Q: What chemical problem does this site pose?

A: The target, a HicB-like antitoxin from Secundilactobacillus malefermentans, offers a patch of loop, strand and helix where greasy side chains mix with exposed backbone and charged groups. An antibody Fv has to cover the nonpolar parts without stranding polar ones away from water. All structures and binding outcomes here are computed, not measured.

Q: These are the sequences, numbered sequentially along each chain, with HC for the antibody's heavy chain and LC for its light chain.

Target: MQNDMVSYPAVLTPLENDHFLISFPDIPGAFATAPCLSDAFSLAVDTLGSALLDRPNLPLPSDPPKNQFGPDGSLTILISVDLTHVA

Starting design: VH: EVQLVQSGAEVKKPGSSVKVSCKASGYTFTEYLMNWVRQAPGQGLEWMGEINPALDETFYAQKFQGRVTITADKSTSTAYMELSSLRSEDTAVYYCARIDLRYYPYKGLDYWGQGTTVTVSS VL: DIQMTQSPSSLSASVGDRVTITCRISENIRNALAWYQQKPGKAPKLLIYAADNLADGVPSRFSGSGSGTDFTLTISSLQPEDFATYYCQHKSGYTLTFGQGTKLEIK

Predicted complex (target, then binder):
């Protein structure tokens, strides 16, 4: 059992051409874009892991919203990463 | 072809404001961050701030907080930087430069505008 | 606040020389460092990203190395067109920080 699992909400915002912007409300400046939803999950994990390694202290994660769908068509999901395996 | 074309040189008096534009073409504007970097004569590069156009979300260097406003217009693929309360030490070349969000870790500032010279003369 | 210090501030070298420029950062940034070349009167050009990845169109004589707090840009055989100022840069969250620059003069 890993003691270094951390989880943060990620917001997937639809862009033109069915691309998605990935953002992390608790981690300012951590963004990525993916060409489809299936790629967005994998990229969100990589982005979160790398963004946390670029910081001296981990930000406090927010609770995900009860309704994961936003009025703008965004989707909020919880992304977990094992800090012992972040490259 | 990717291009970042900035507005022309400006001469300003102390206490006034300047607004520099950066028109992007050849790529999807909302898939990149836009950054503003300035360089005083004979000096190094100084980051001023960035905007994520997809979210209309801005971040400013602490030094410029309160004096700089960065905006973007998605319909024209144009970013703007406005600096107020100008002083002589604001004389510099101002650059826009983008960051590709399709790659993480980021590939740095991969394309730069040609620069806009702003001269603040008393 | 991240401090970035380049060494040396300036240097002169001959065509064909091997040149190294270092960048020291006050915090461990793993490999999140980029290098830029700027020729007089021109905008900077990205050379290296993520410490050791060569940007598109950059000659193979340029290379980057290092991790953590100490990073090096190397030009293996200096060419006349390499006269320029070189900057290292790190992005932490949304904040970008540049080193103070290293001016490379040829001859």

Each mutant is built on the running best and compared with it. What does LC G93K, in CDR-L3, do?

A: Predicted binding is greatly reduced. The glycine only grazes target P28, G29 and R55, and the lysine mutant has no dependable pose. A positive charge may be unwelcome between that nonpolar loop and the arginine.

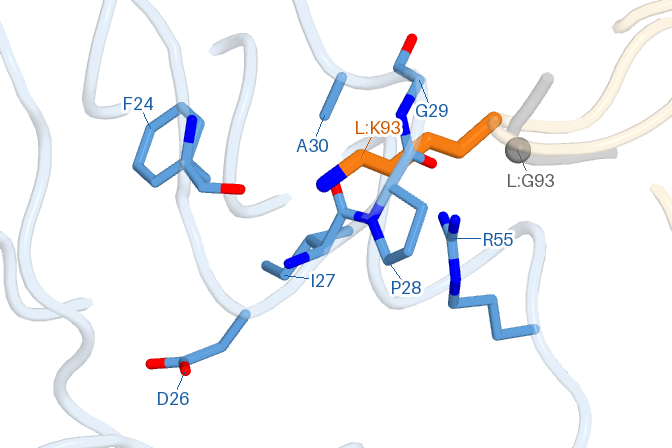
LC G93K is overlaid on the earlier pose near target P28, G29 and R55, with the old side chain gray, the new one orange and target residues blue. Only one of the repeated predictions is pictured each time, with dashes for its possible hydrogen bonds; the discussion ignores those that don't recur across predictions.

Q: What about HC N52Y, in CDR-H2?

A: It is predicted to weaken binding sharply. The asparagine rests against target F31, while with tyrosine the complex cannot be placed reliably. The space beside F31 is probably too tight for another ring.

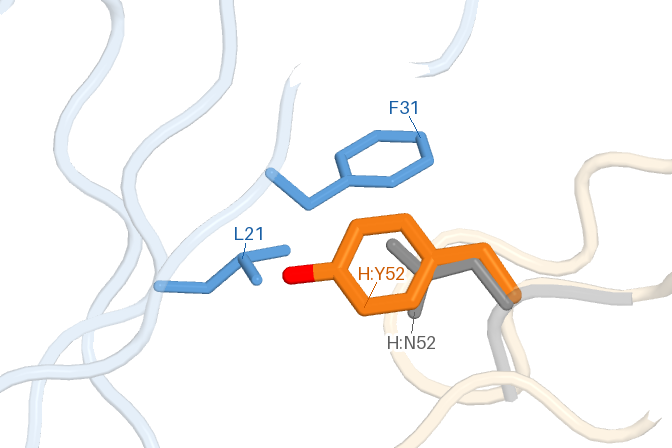
HC N52Y is overlaid on the earlier pose beside target L21 and F31.

Q: And HC L33V+L101S+R102Y with LC A32G?

A: Predicted binding falls steeply. HC L33, in CDR-H1, and HC L101, in CDR-H3, both press on target F31, and HC L101 and R102 hydrogen-bond with target T33. LC A32 has no lasting contact. No clear pose remains; shrinking both leucines could uncover F31, but no single mutation can be blamed.

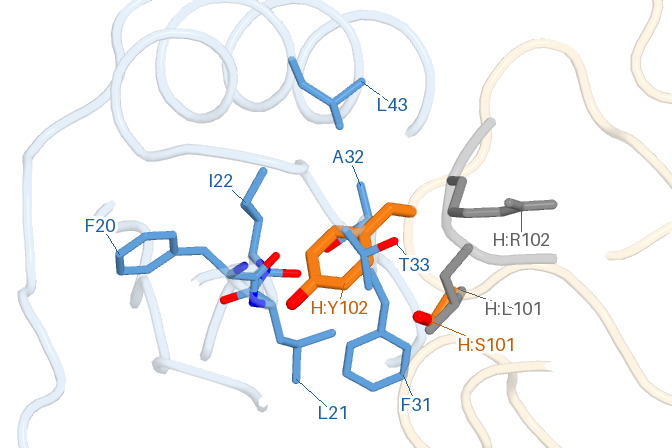
HC L101S+R102Y is overlaid on the earlier pose near target F31, A32 and T33.

Q: How does HC Y106S, in CDR-H3, fare?

A: Predicted binding is much reduced, and the pose becomes uncertain. The tyrosine hydrogen-bonds to the backbone of target G29 and F31. Serine keeps a hydroxyl but presumably lacks the reach, along with any support the ring gives its own loop.

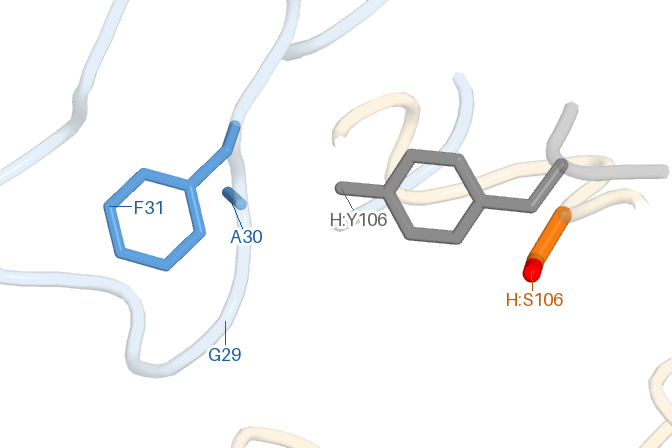
HC Y106S is shown with target G29, A30 and F31.

Q: What happens with HC N52A?

A: Predicted binding is greatly improved, and this becomes the running best. Alanine still touches target F31. Elsewhere, HC E31 gains contact with target L15 and HC Y104 leaves target T47. Considering the tyrosine mutant too, a small nonpolar group seems to let F31 settle in without burying an amide.

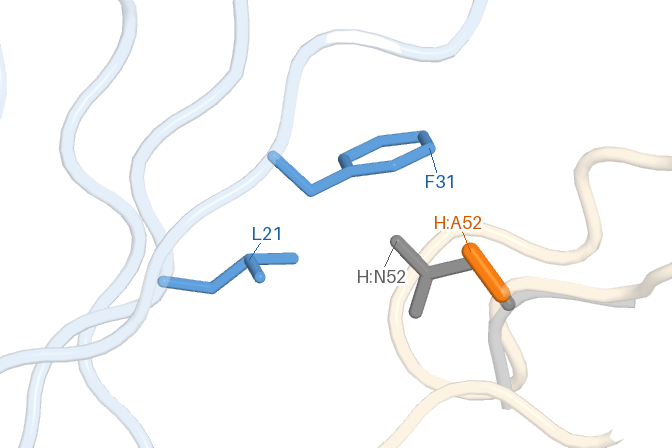
HC N52A is shown with target L21 and F31.

Q: And HC T28S, in CDR-H1?

A: Predicted binding is unchanged, so the running best stands. Threonine brushes target E16 and N17, whereas serine hydrogen-bonds to N17. Meanwhile HC Y104 loses its hydrogen bond to target S50. A new bond at the rim may gain little, since water is an equally good partner.

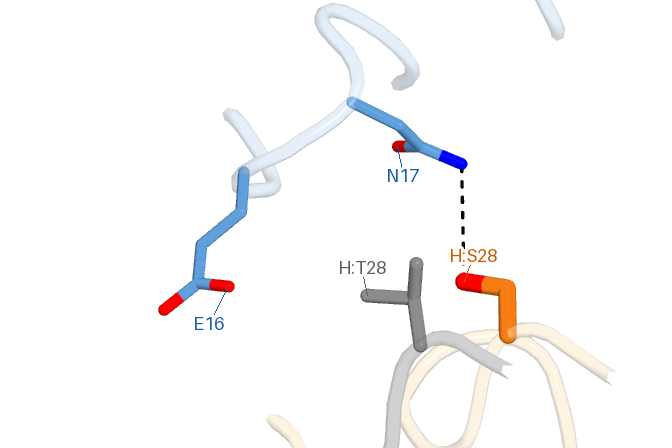
HC T28S is shown with target E16 and N17.

Q: What does HC F59S do in CDR-H2?

A: It is predicted to weaken binding severely. The phenylalanine lies across target P28, G29 and F31, and the serine mutant finds no trustworthy pose. A broad ring suits proline, glycine and aromatic surfaces, which a small polar group probably cannot cover.

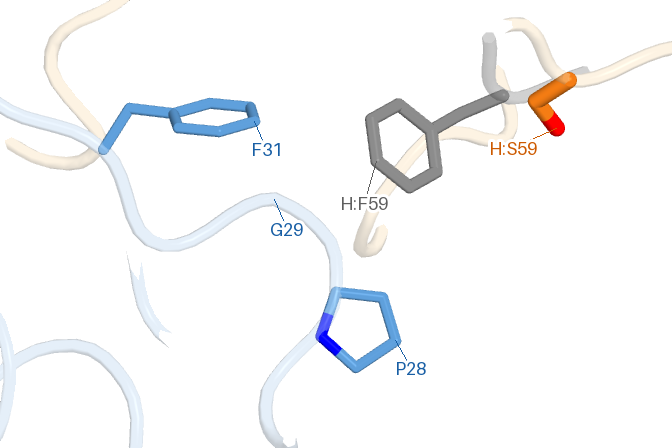
HC F59S is shown with target P28, G29 and F31.

Q: How about HC G108W, in CDR-H3?

A: Predicted binding stays level, and the mutation is not kept. Neither residue holds a contact with the target, though LC Y94 slips off target G29. The added bulk apparently has no target surface to bury.

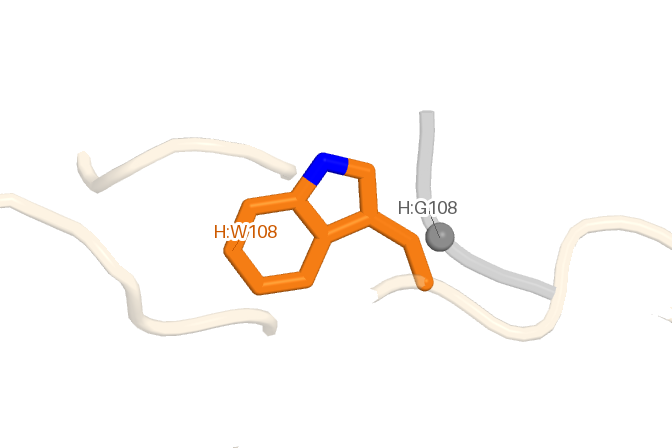
HC G108W is shown with no target residue close enough to draw.

Q: And HC L33F+F59K with LC K91R+S92I?

A: Predicted binding drops heavily, with no settled pose. In CDR-L3, LC K91 has no stable contact and LC S92 just skims target D54. Both HC positions border target F31, so crowding at 33 or trading the ring at 59 for a charge are plausible causes, though neither is isolated.

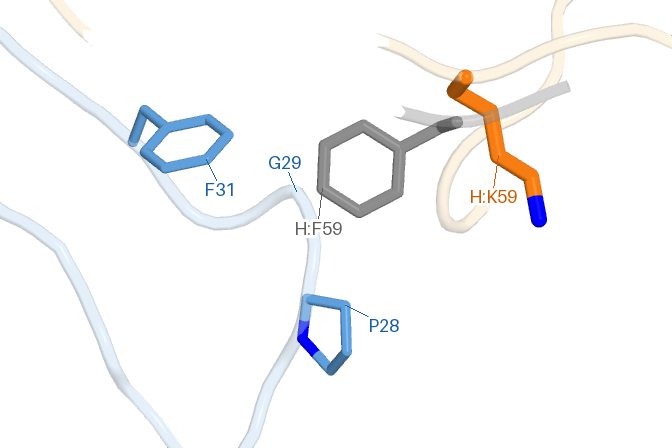
HC F59K is shown with target P28, G29 and F31.

Q: What comes of HC E31Q+L33I+L101M with LC G93S?

A: Together they are predicted to weaken binding greatly. HC E31, in CDR-H1, touches target L15 and hydrogen-bonds to target H19, both leucines meet target F31, and LC G93 barely reaches the target. The mutant's pose is unreliable. Individually conservative swaps may add up to a poor fit, but their shares are unknown.

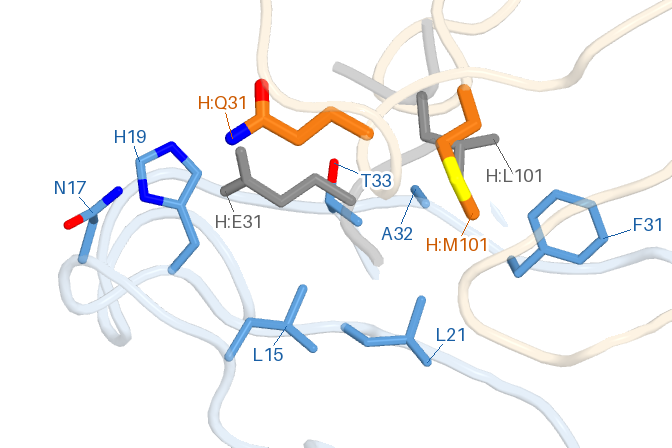
HC E31Q+L101M is shown with target L15, H19, F31 and T33.

Q: And HC T28V+T30V+E57D+Y106W?

A: Predicted binding is reduced. The CDR-H1 valines turn glancing contacts into packing, HC V28 on target N17 and HC V30 on target L15 and E16. Position 57, in CDR-H2, still grazes target F31. Position 106 has no persistent contact in the running best or the mutant, and HC Y104 picks up target D46. These contacts do not explain the loss, although covering polar groups with valine could carry a cost.

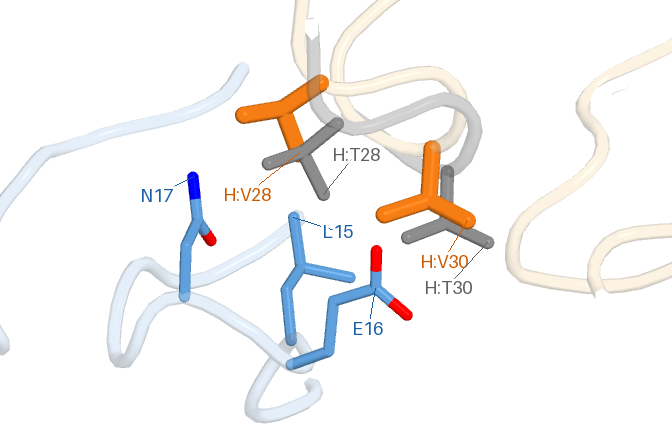
HC T28V+T30V is shown with target L15, E16 and N17.

Q: What does HC L101R do?

A: Predicted binding is drastically reduced. The leucine packs against target F31, A32 and T33 and pairs its backbone with that of T33. Arginine yields no credible pose, probably because a long, charged side chain cannot occupy that nonpolar space.

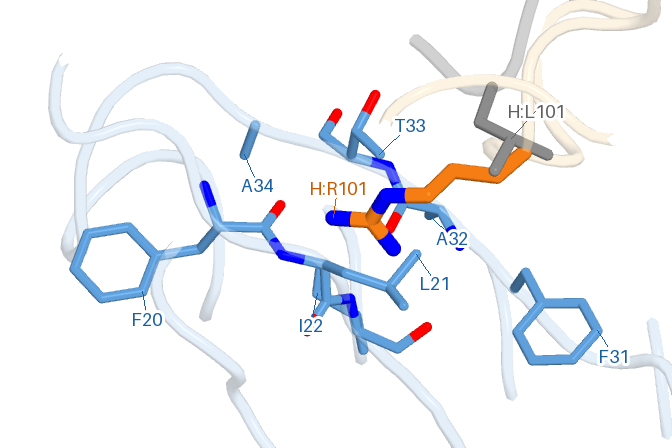
HC L101R is overlaid on the earlier pose near target F31, A32 and T33.

Q: What about HC T28S+Y32H with LC G93L+Y94T?

A: Predicted binding is improved, and all four mutations enter the running best. LC L93 packs against target G29, A30 and A51, where glycine made only faint contact with G29 and D54. LC T94 keeps target P28 but lets go of G29. HC S28 grazes target N17, and HC position 32 stays out of contact. The leucine is a likely contributor, though this mutant cannot separate it from the others. Its fit suggests that lysine's problem here is charge more than bulk.

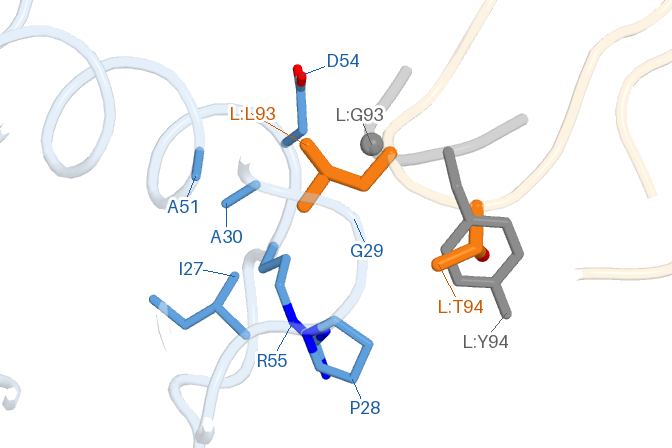
LC G93L+Y94T is shown with target P28, G29, A30 and A51.

Q: And LC N31K, in CDR-L1?

A: It leaves predicted binding unchanged and is not carried forward. Neither asparagine nor lysine engages the target, so the new charge presumably stays in water.

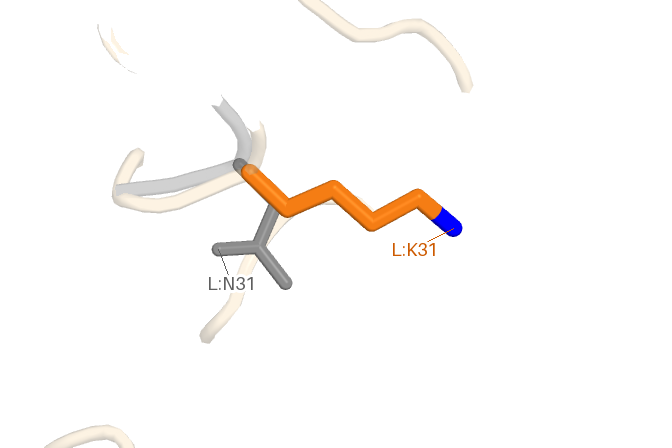
LC N31K is shown with no target residue within drawing range.

Q: How does HC Y104G, in CDR-H3, fare?

A: It is predicted to strengthen binding and becomes the running best. The tyrosine packs on and hydrogen-bonds to target S50, while glycine only brushes target F31, A32 and L43. Its neighbor HC Y103 now pairs backbones with target T33, lies against target P35 and hydrogen-bonds to target D39. HC Y106 gives up a hydrogen bond to the target F31 backbone. Removing the ring appears to let the loop settle differently.

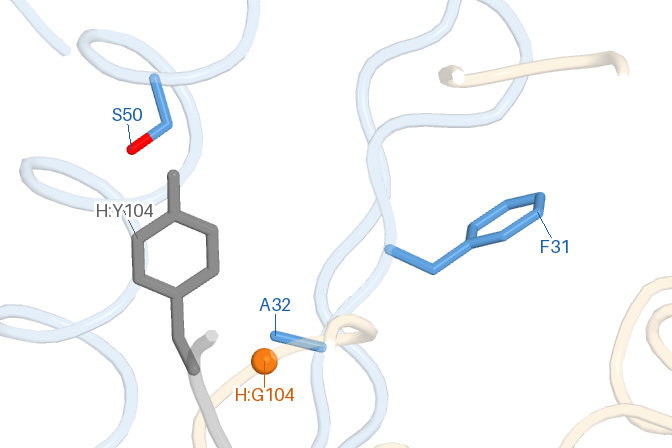
HC Y104G is shown with target F31, A32 and S50.

Q: What happens with HC R102Q?

A: Predicted binding holds steady, so arginine stays. Both residues make the same backbone hydrogen bond with target T33, and HC E31 adds a bond to T33. The positive charge seems dispensable.

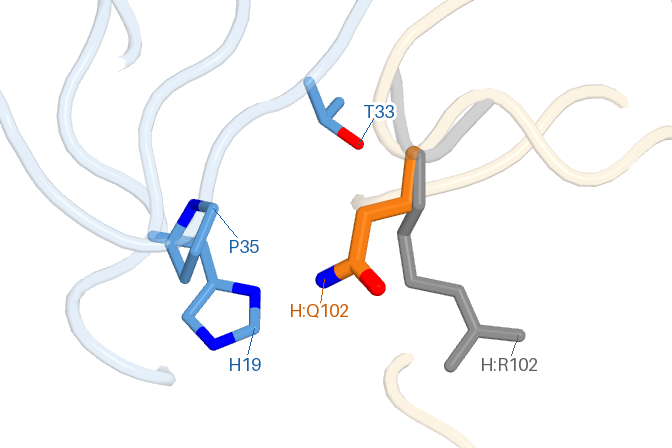
HC R102Q is shown with target H19, T33 and P35.

Q: And LC L93A?

A: Predicted binding is reduced, and leucine is retained. Alanine keeps target G29 but no longer reaches target A30 or A51. This isolates a contribution from the leucine side chain, which likely fills the gap between the target's loop and helix.

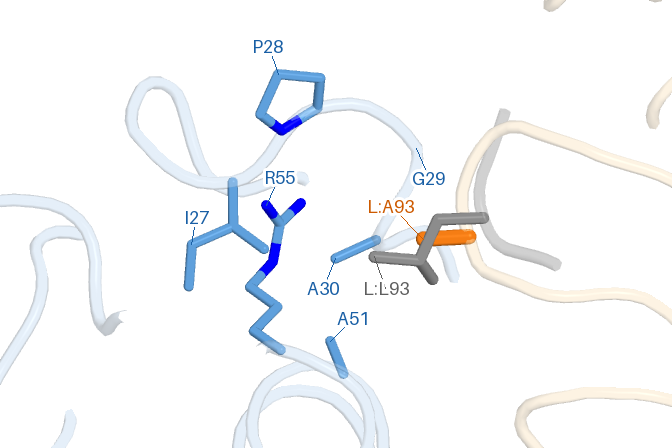
LC L93A is shown with target G29, A30 and A51.

Q: What does HC G104S do?

A: Predicted binding is about the same, and glycine remains. Serine only skims target A32, while HC Y106 gains a hydrogen bond to target D54. The earlier gain therefore probably reflects small size more than glycine's unusual flexibility.

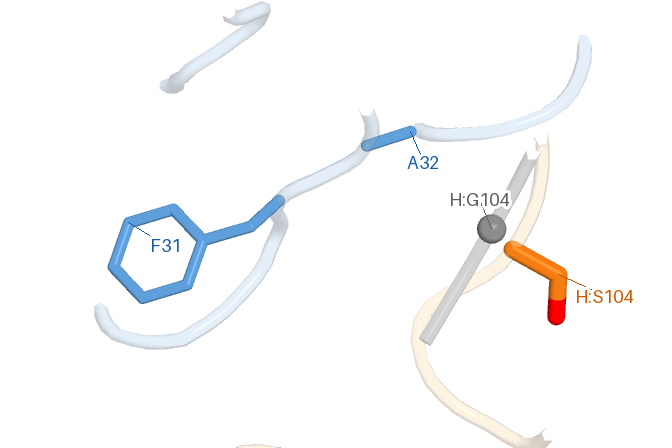
HC G104S is shown with target F31 and A32.

Q: Which design is best overall?

A: It carries HC T28S+Y32H+N52A+Y104G and LC G93L+Y94T. Predicted binding is greatly improved over the start, and the interface is modelled with confidence.

Final design: VH: EVQLVQSGAEVKKPGSSVKVSCKASGYSFTEHLMNWVRQAPGQGLEWMGEIAPALDETFYAQKFQGRVTITADKSTSTAYMELSSLRSEDTAVYYCARIDLRYGPYKGLDYWGQGTTVTVSS VL: DIQMTQSPSSLSASVGDRVTITCRISENIRNALAWYQQKPGKAPKLLIYAADNLADGVPSRFSGSGSGTDFTLTISSLQPEDFATYYCQHKSLTTLTFGQGTKLEIK

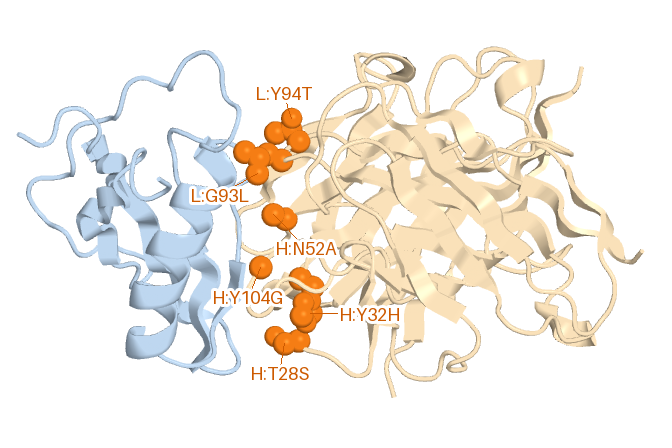
The whole final complex is shown with the target pale blue, the binder pale orange and side chains that differ from the start as orange spheres.

Q: So what does this target want from a binder?

A: The predictions favor a close, nonpolar enclosure for target F31, formed by HC L33, A52, L55, F59 and L101, with a small residue at 52, a ring at 59 and leucine at 101. Next to it, HC L101 and Y103 pair backbones with target T33, an arrangement favored by glycine or serine at HC 104. They also favor leucine at LC 93, spanning target G29, A30 and A51.

Polar contacts line the edges: HC E31 bonds with target N17 and H19, HC Y103 with target D39, and LC R30 forms a salt bridge with target D54. None is tested by a single mutation.

The predictions argue against bulk at HC 52 or 104, a positive charge at HC 101 or LC 93, and serine in place of the rings at HC 59 or 106, although the contacts of the latter come and go. Extra hydrogen bonds at the rim, or bulk and charge that never meet the target, bring no predicted gain in these mutants.